Student: The target is a bacterial polymerase beta nucleotidyltransferase domain-containing protein: MTEIIPLKHYHFLGELVSLPFVEAVYLFGSRARGDHRERSDIDLAVFCPSASAQDWLQVLAIVEQADTLLTIDCVRLDAEPENSPLRAAIERDKKVLYER

The starting minibinder is: SRAERRLAKLRRSYRQALSPEGRRYLEEIVEELRRLIRGLGEGESYDEFARRVRRSRRIREIFRRGRRETPEFPDENLMLRHFLKAMRRVLPAR

Predicted starting complex, target first:
Amino acid sequence: MTEIIPLKHYHFLGELVSLPFVEAVYLFGSRARGDHRERSDIDLAVFCPSASAQDWLQVLAIVEQADTLLTIDCVRLDAEPENSPLRAAIERDKKVLYER
Amino acid sequence: SRAERRLAKLRRSYRQALSPEGRRYLEEIVEELRRLIRGLGEGESYDEFARRVRRSRRIREIFRRGRRETPEFPDENLMLRHFLKAMRRVLPAR
């Protein structure tokens, strides 16, 4: 049984989804697959096709300031090339944390 | 190494915010950080890495040029704190 501490309880996720340009946030990687360790990274894919460069930096600032010892890896999904192996892995493994 | 893999993940995240010009300055920062990681001797810790980063004239000059020539280039404080925080977990503590 793996009752992962609900990611929705982290303040950083609330901050991310409150941004008007963020359309979706997905969990991927080992936490999404269920094969993670307790100290594994939090791997997030953010879909924000209307975001400017400055908007994306705002996302990175929220992630940097998150009050957690876990490392948050944050990928801009709409900026990944269509044929990128990373994008394919994200699409295969993703779990929805937020969709507008 | 874990440190270099972590650096590559952050590079990807920041690269996604930058124009081709800004990306060139990002690569200079990442290369200098990689050099500092590889330059840590046996027994040296995160604290020594962080000290070298904070004292690096080369890193400061890259940020100054990047900010001057590329309006979207990140503030030094934001980017370095992010990189240092990420490295803390993968470099030896004292």

Tutor: Every structure and every effect on binding discussed here comes from computation, not from experiment.

Student: What does R12→Q do to the binder?

Tutor: Predicted binding is about the same. R12, in the binder's first helix, forms a salt bridge with target E80 and rests against L86. Glutamine keeps only a hydrogen bond to E80, so the charge seems dispensable here. The starting design remains the current lead.

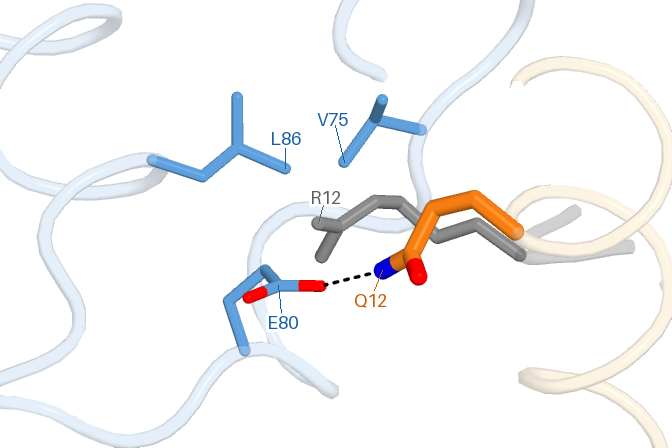
R12→Q beside target V75, E80 and L86, with the old side chain gray, the new one orange and target residues blue. Dashes in these pictures mark polar contacts in a single prediction; a bond that most other predictions lack is treated as absent in the text.

Student: And L78→R/R89→K, in the fifth helix?

Tutor: The pair is expected to leave affinity about level, and is not kept. Leucine 78 sits against target A61, whereas arginine only grazes A61 and E64. Lysine 89 preserves arginine's contact with target L69, including the backbone hydrogen bond, and no longer puts a like charge close to target R39. A loss and a gain might cancel.

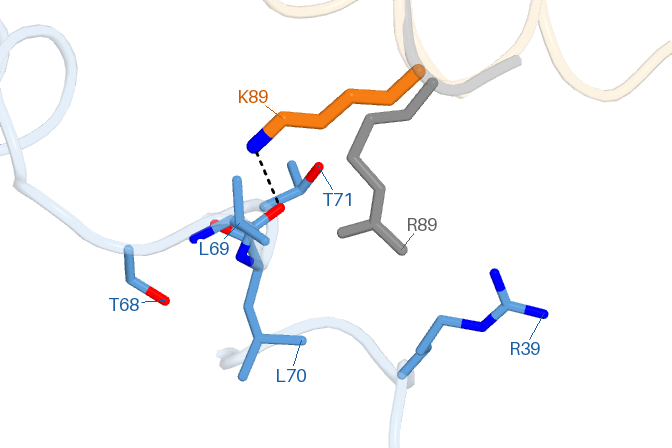
R89→K with target R39, T68, L69, L70 and T71.

Student: What about D75→S, in a binder loop?

Tutor: It is expected to enhance affinity, and becomes the current lead. Neither side chain makes steady contact with the target. Elsewhere, binder R12 gains a salt bridge to target D73, while R6 and R89 each lose a contact. The benefit may be indirect, but the contacts don't explain it.

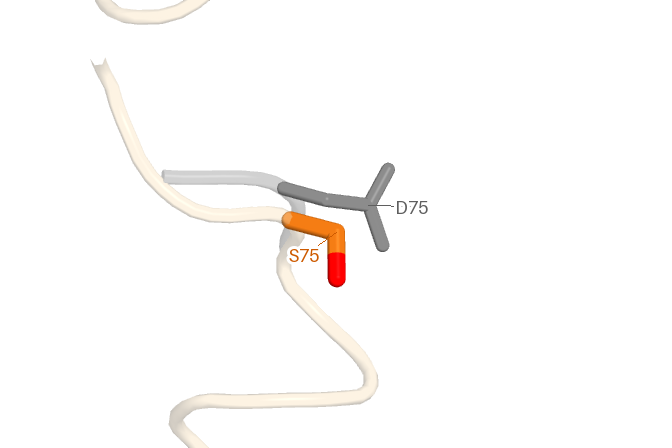
D75→S, with no target residue close enough to be drawn.

Student: How does R6→N fare on that lead?

Tutor: The predicted effect is neutral, so R6 stays. This first-helix arginine makes a salt bridge with target D41 and a hydrogen bond to T71. Asparagine holds neither, but binder R89 picks up a bridge to D41, which may compensate.

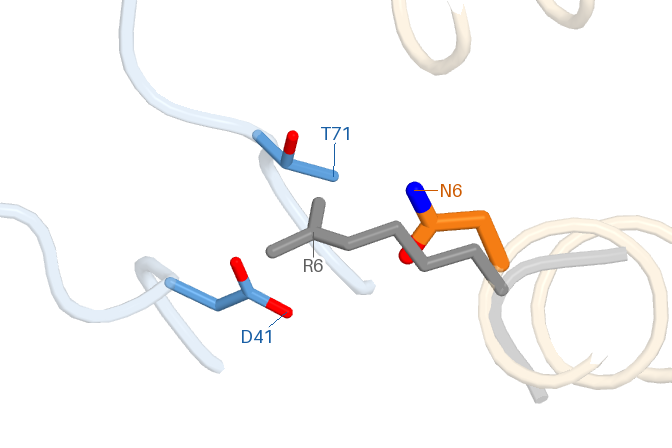
R6→N near target D41 and T71.

Student: And D47→E, in the third helix?

Tutor: Affinity is expected to hold steady, and the lead is unchanged. The substitution keeps the charge, and neither residue has a lasting contact with the target.

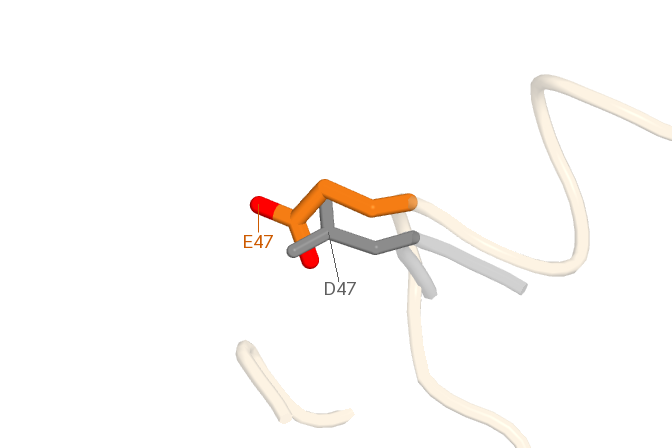
D47→E, with no target residue near enough to show.

Student: What happens with E72→K?

Tutor: This variant is predicted to bind worse and is dropped. E72, in a binder loop, lies against target A53. Lysine touches Q54 instead, and binder S13 loses its contact with target L60. Either the reversed charge or the altered fit could be responsible.

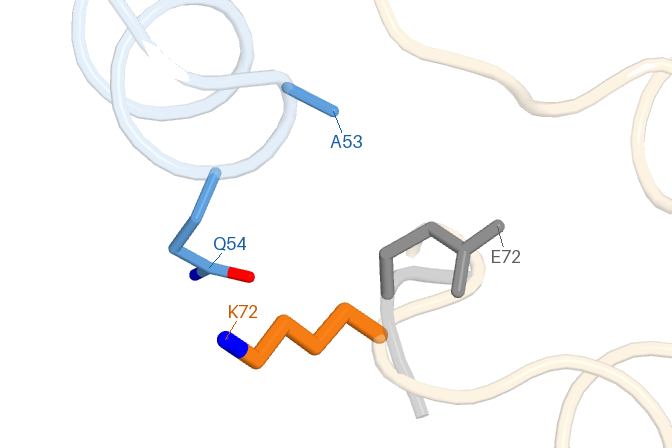
E72→K with target A53 and Q54.

Student: What about E72→D, which keeps the charge?

Tutor: It is expected to hurt as well, so E72 stays. The shorter aspartate leaves target A53 and just brushes L57, and binder R12 loses its bridge to target D73. Negative charge alone is apparently not enough; glutamate's reach may matter.

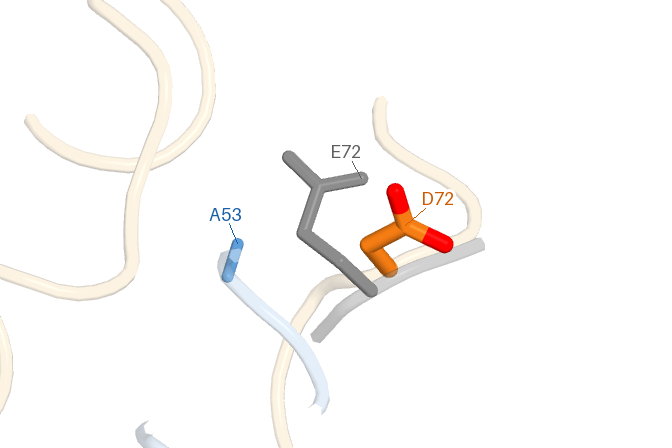
E72→D near target A53.

Student: And R6→A?

Tutor: The predicted effect is negative, and alanine is not adopted. It gives up the bonds to target D41 and T71. Asparagine lost those too without a penalty, but here no replacement contact appears, which might account for the difference.

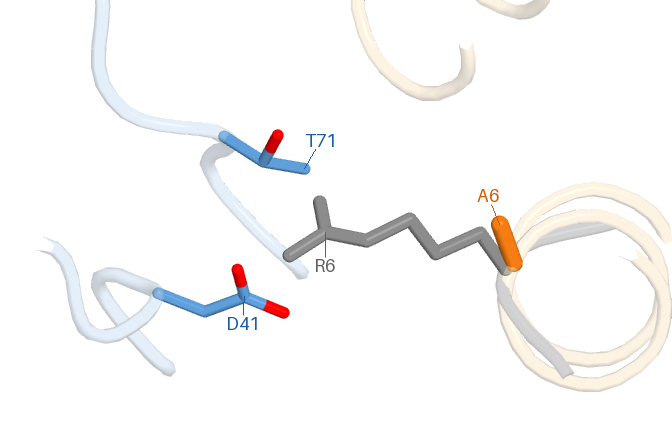
R6→A beside target D41 and T71.

Student: What comes of M79→F/A86→I?

Tutor: Predicted binding is stronger, and both substitutions enter the current lead. They sit in the fifth helix. Position 79 has no steady target contact before or after. At 86, alanine hardly reaches target T71, while the larger, branched isoleucine settles against it. Filling that space is a plausible benefit, but the credit belongs to the pair.

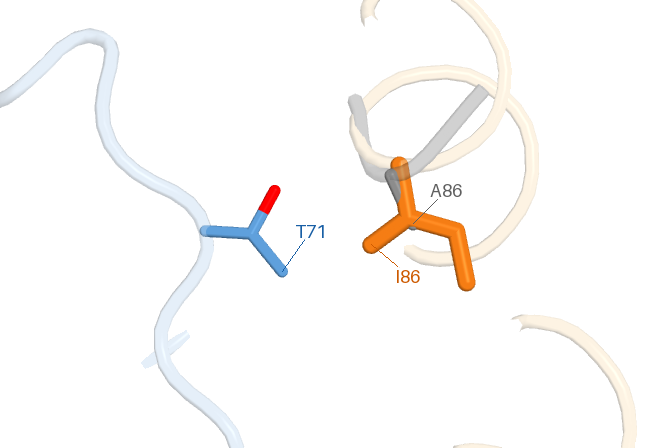
A86→I next to target T71.

Student: How about Y14→R/E72→R?

Tutor: This is expected to reduce affinity sharply, and is discarded. In the lead, binder Y14 covers target L57 and L60, and E72 meets A53. The variant cannot be placed reliably on the target, so its contacts are unknown. Arginine is probably a poor partner for two leucines, though the change at 72 could also contribute.

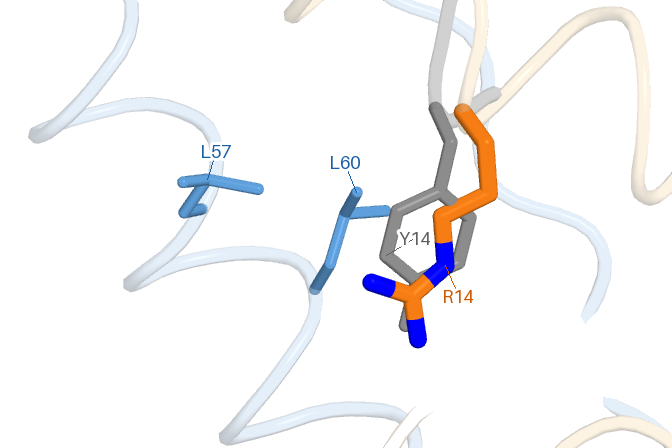
Y14→R with target L57 and L60.

Student: What does L78→F do?

Tutor: It is predicted to bind far worse, so leucine stays. L78 now lies against A61 and E64 on a target helix. Phenylalanine adds L60, but binder P74 loses its contact with target L57. The rigid ring may crowd this spot and displace the neighboring loop, something the flexible arginine tried earlier could avoid.

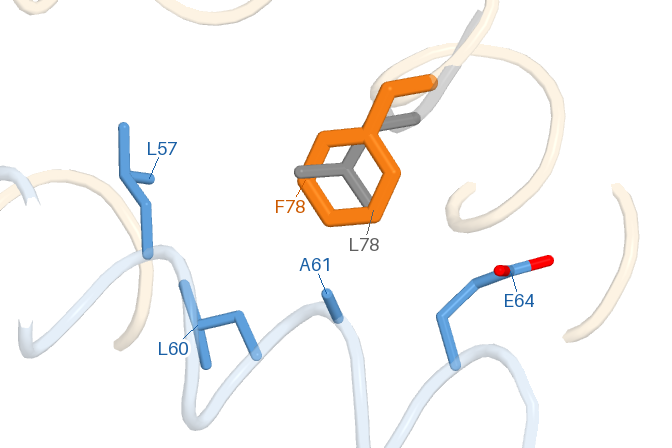
L78→F among target L57, L60, A61 and E64.

Student: And H82→R, one turn along that binder helix?

Tutor: The predicted effect is strongly negative, and H82 is retained. Arginine keeps histidine's contact with target E64 and adds a hydrogen bond to the I72 backbone. However, binder K85 trades its bonds to the backbone of target E64 and A66 for one to T68, and R6 loses its bond to T71. The longer side chain seems to disrupt its neighbors.

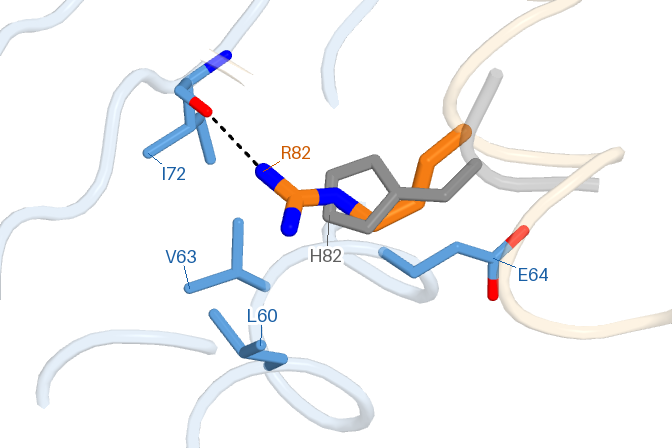
H82→R with target L60, V63, E64 and I72.

Student: What about R89→L?

Tutor: No real change in affinity is expected, and the lead stands. Here R89 hydrogen bonds to target T71 and the R39 backbone. Leucine replaces those bonds with nonpolar contact to L69, apparently an even trade.

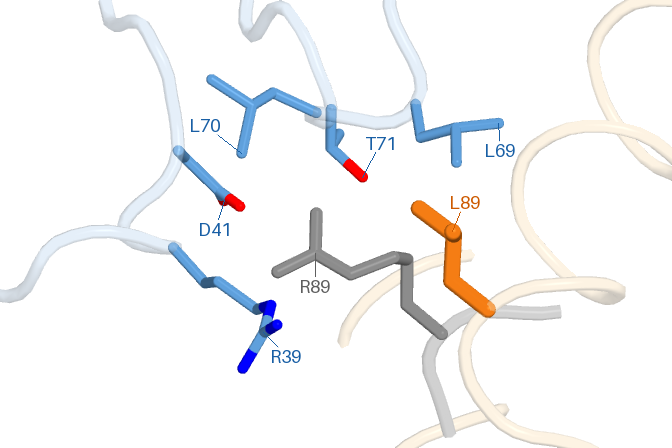
R89→L near target R39, D41, L69, L70 and T71.

Student: How does R6→N behave now that the lead carries F79 and I86?

Tutor: Again the predicted effect is neutral, and it is not carried forward. Asparagine loses target D41 and only skims T71. Meanwhile, binder H82, K85 and R89 gain contacts with target V63, T68 and L70, respectively. As before, gains elsewhere may cover the loss.

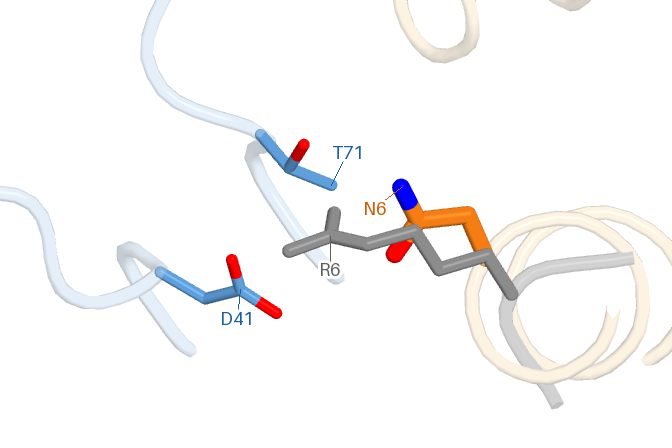
R6→N alongside target D41 and T71.

Student: And K9→R/Q16→H, in the first helix?

Tutor: The variant is predicted to bind about as well as the lead, which stays. Arginine 9 keeps lysine's contact with target D73 and adds a salt bridge to D41. Q16 touches target R76 and A79 and hydrogen bonds to the R76 backbone and E80. Histidine spreads onto W56 and V75 but loses the bond to E80.

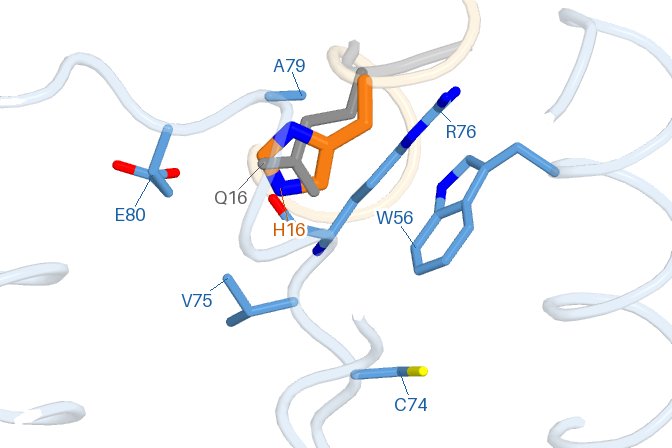
Q16→H with target W56, C74, V75, R76, A79 and E80.

Student: What happens with E72→Y?

Tutor: Predicted binding is weaker, so it is set aside. Tyrosine keeps target A53 and adds Q54, but binder P74 comes off target L57. With lysine and aspartate also unfavorable, this loop seems to need glutamate's particular combination of size and charge.

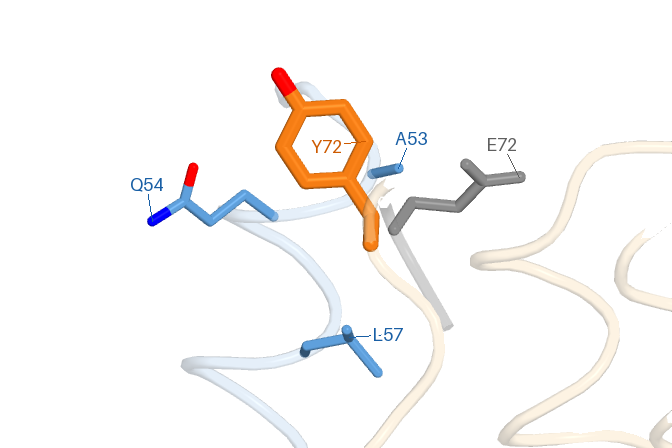
E72→Y beside target A53, Q54 and L57.

Student: What does Q16→H do alone?

Tutor: It is expected neither to help nor to hurt, leaving the lead as it is. The ring again reaches target W56 and V75 and keeps the R76 backbone bond, perhaps just offsetting the lost E80 hydrogen bond. This suggests K9→R contributed little to the earlier pair.

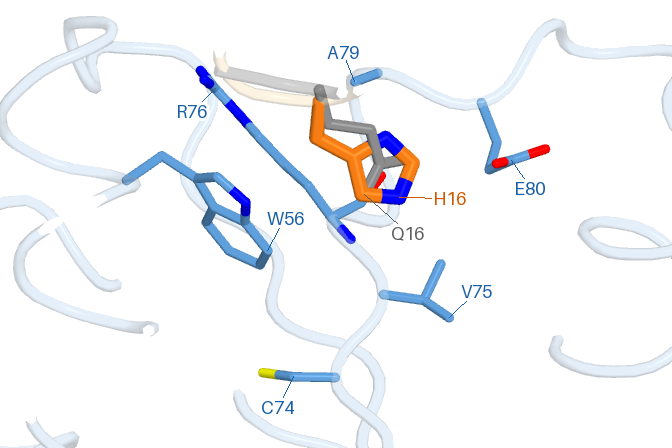
Q16→H alone, among target W56, C74, V75, R76, A79 and E80.

Student: And Y14→I/P74→I?

Tutor: Predicted binding is much weaker, and neither is kept. Binder Y14 and P74 both lean on target L57, with Y14 also covering L60. No trustworthy binding arrangement emerges for the variant. Hydrophobicity alone seems insufficient: the flat ring, proline's constraint on the loop, or both may be needed.

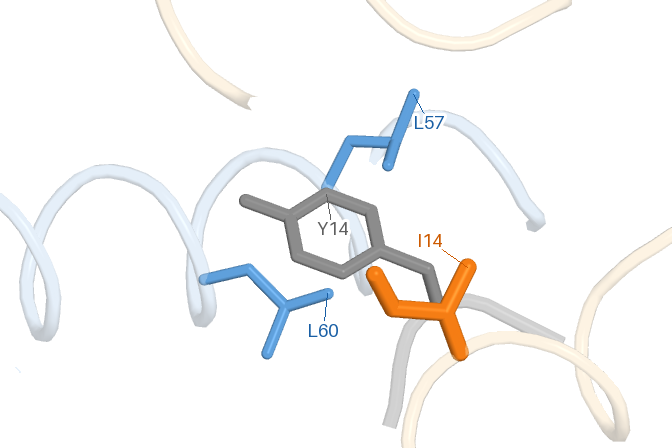
Y14→I with target L57 and L60, the variant laid onto the earlier design's pose.

Student: What about Q16→Y?

Tutor: It is expected to help, and becomes the current lead. Tyrosine gives up glutamine's bond to the target R76 backbone, but lies against W56, V75, R76, A79 and E80 while hydrogen bonding to E80. Histidine covered the same residues without that bond, so combining a ring with a polar tip may be the advantage. Binder K9 also gains a salt bridge to target D43, and A17 reaches A53.

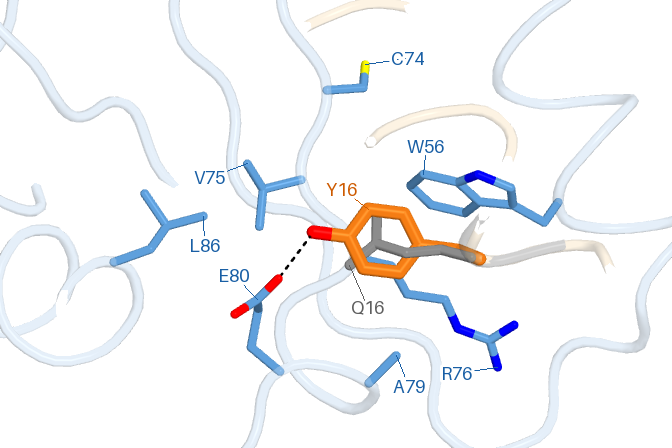
Q16→Y with target W56, C74, V75, R76, A79, E80 and L86.

Student: Which design comes out best overall?

Tutor: The one carrying Q16→Y/D75→S/M79→F/A86→I. It is predicted to bind far better than the start, with a confidently modelled interface.

Its sequence is: SRAERRLAKLRRSYRYALSPEGRRYLEEIVEELRRLIRGLGEGESYDEFARRVRRSRRIREIFRRGRRETPEFPSENLFLRHFLKIMRRVLPAR

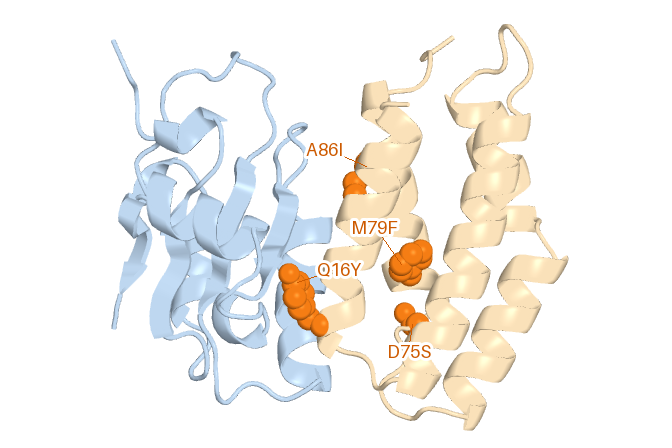
The whole final complex, with the target pale blue, the binder pale orange and side chains that differ from the start as orange spheres.

Student: So what does this target want from a binder?

Tutor: The predictions favor close, uncrowded cover of the target helix bearing A53, W56, L57, L60 and A61. Binder S13, Y14, A17, P74 and L78 supply it, with glutamate preferred at 72. At 16 they favor an aromatic ring that can also hydrogen bond to target E80. Isoleucine at 86, against target T71, is favored together with F79, and serine beats aspartate at 75.

Around that core, binder R6, K9 and R12 offer positive charge to target D41, D43 and D73, while R81, H82 and K85 gather around target E64. Positions 12 and 89 appear tolerant, and position 6 accepts asparagine better than alanine.

The predictions argue against a bulky ring at 78, arginine at 82, and replacing E72. They also caution against disturbing Y14 and P74, although those were changed only in paired substitutions. An added contact is a poor bargain when it displaces those its neighbors already make.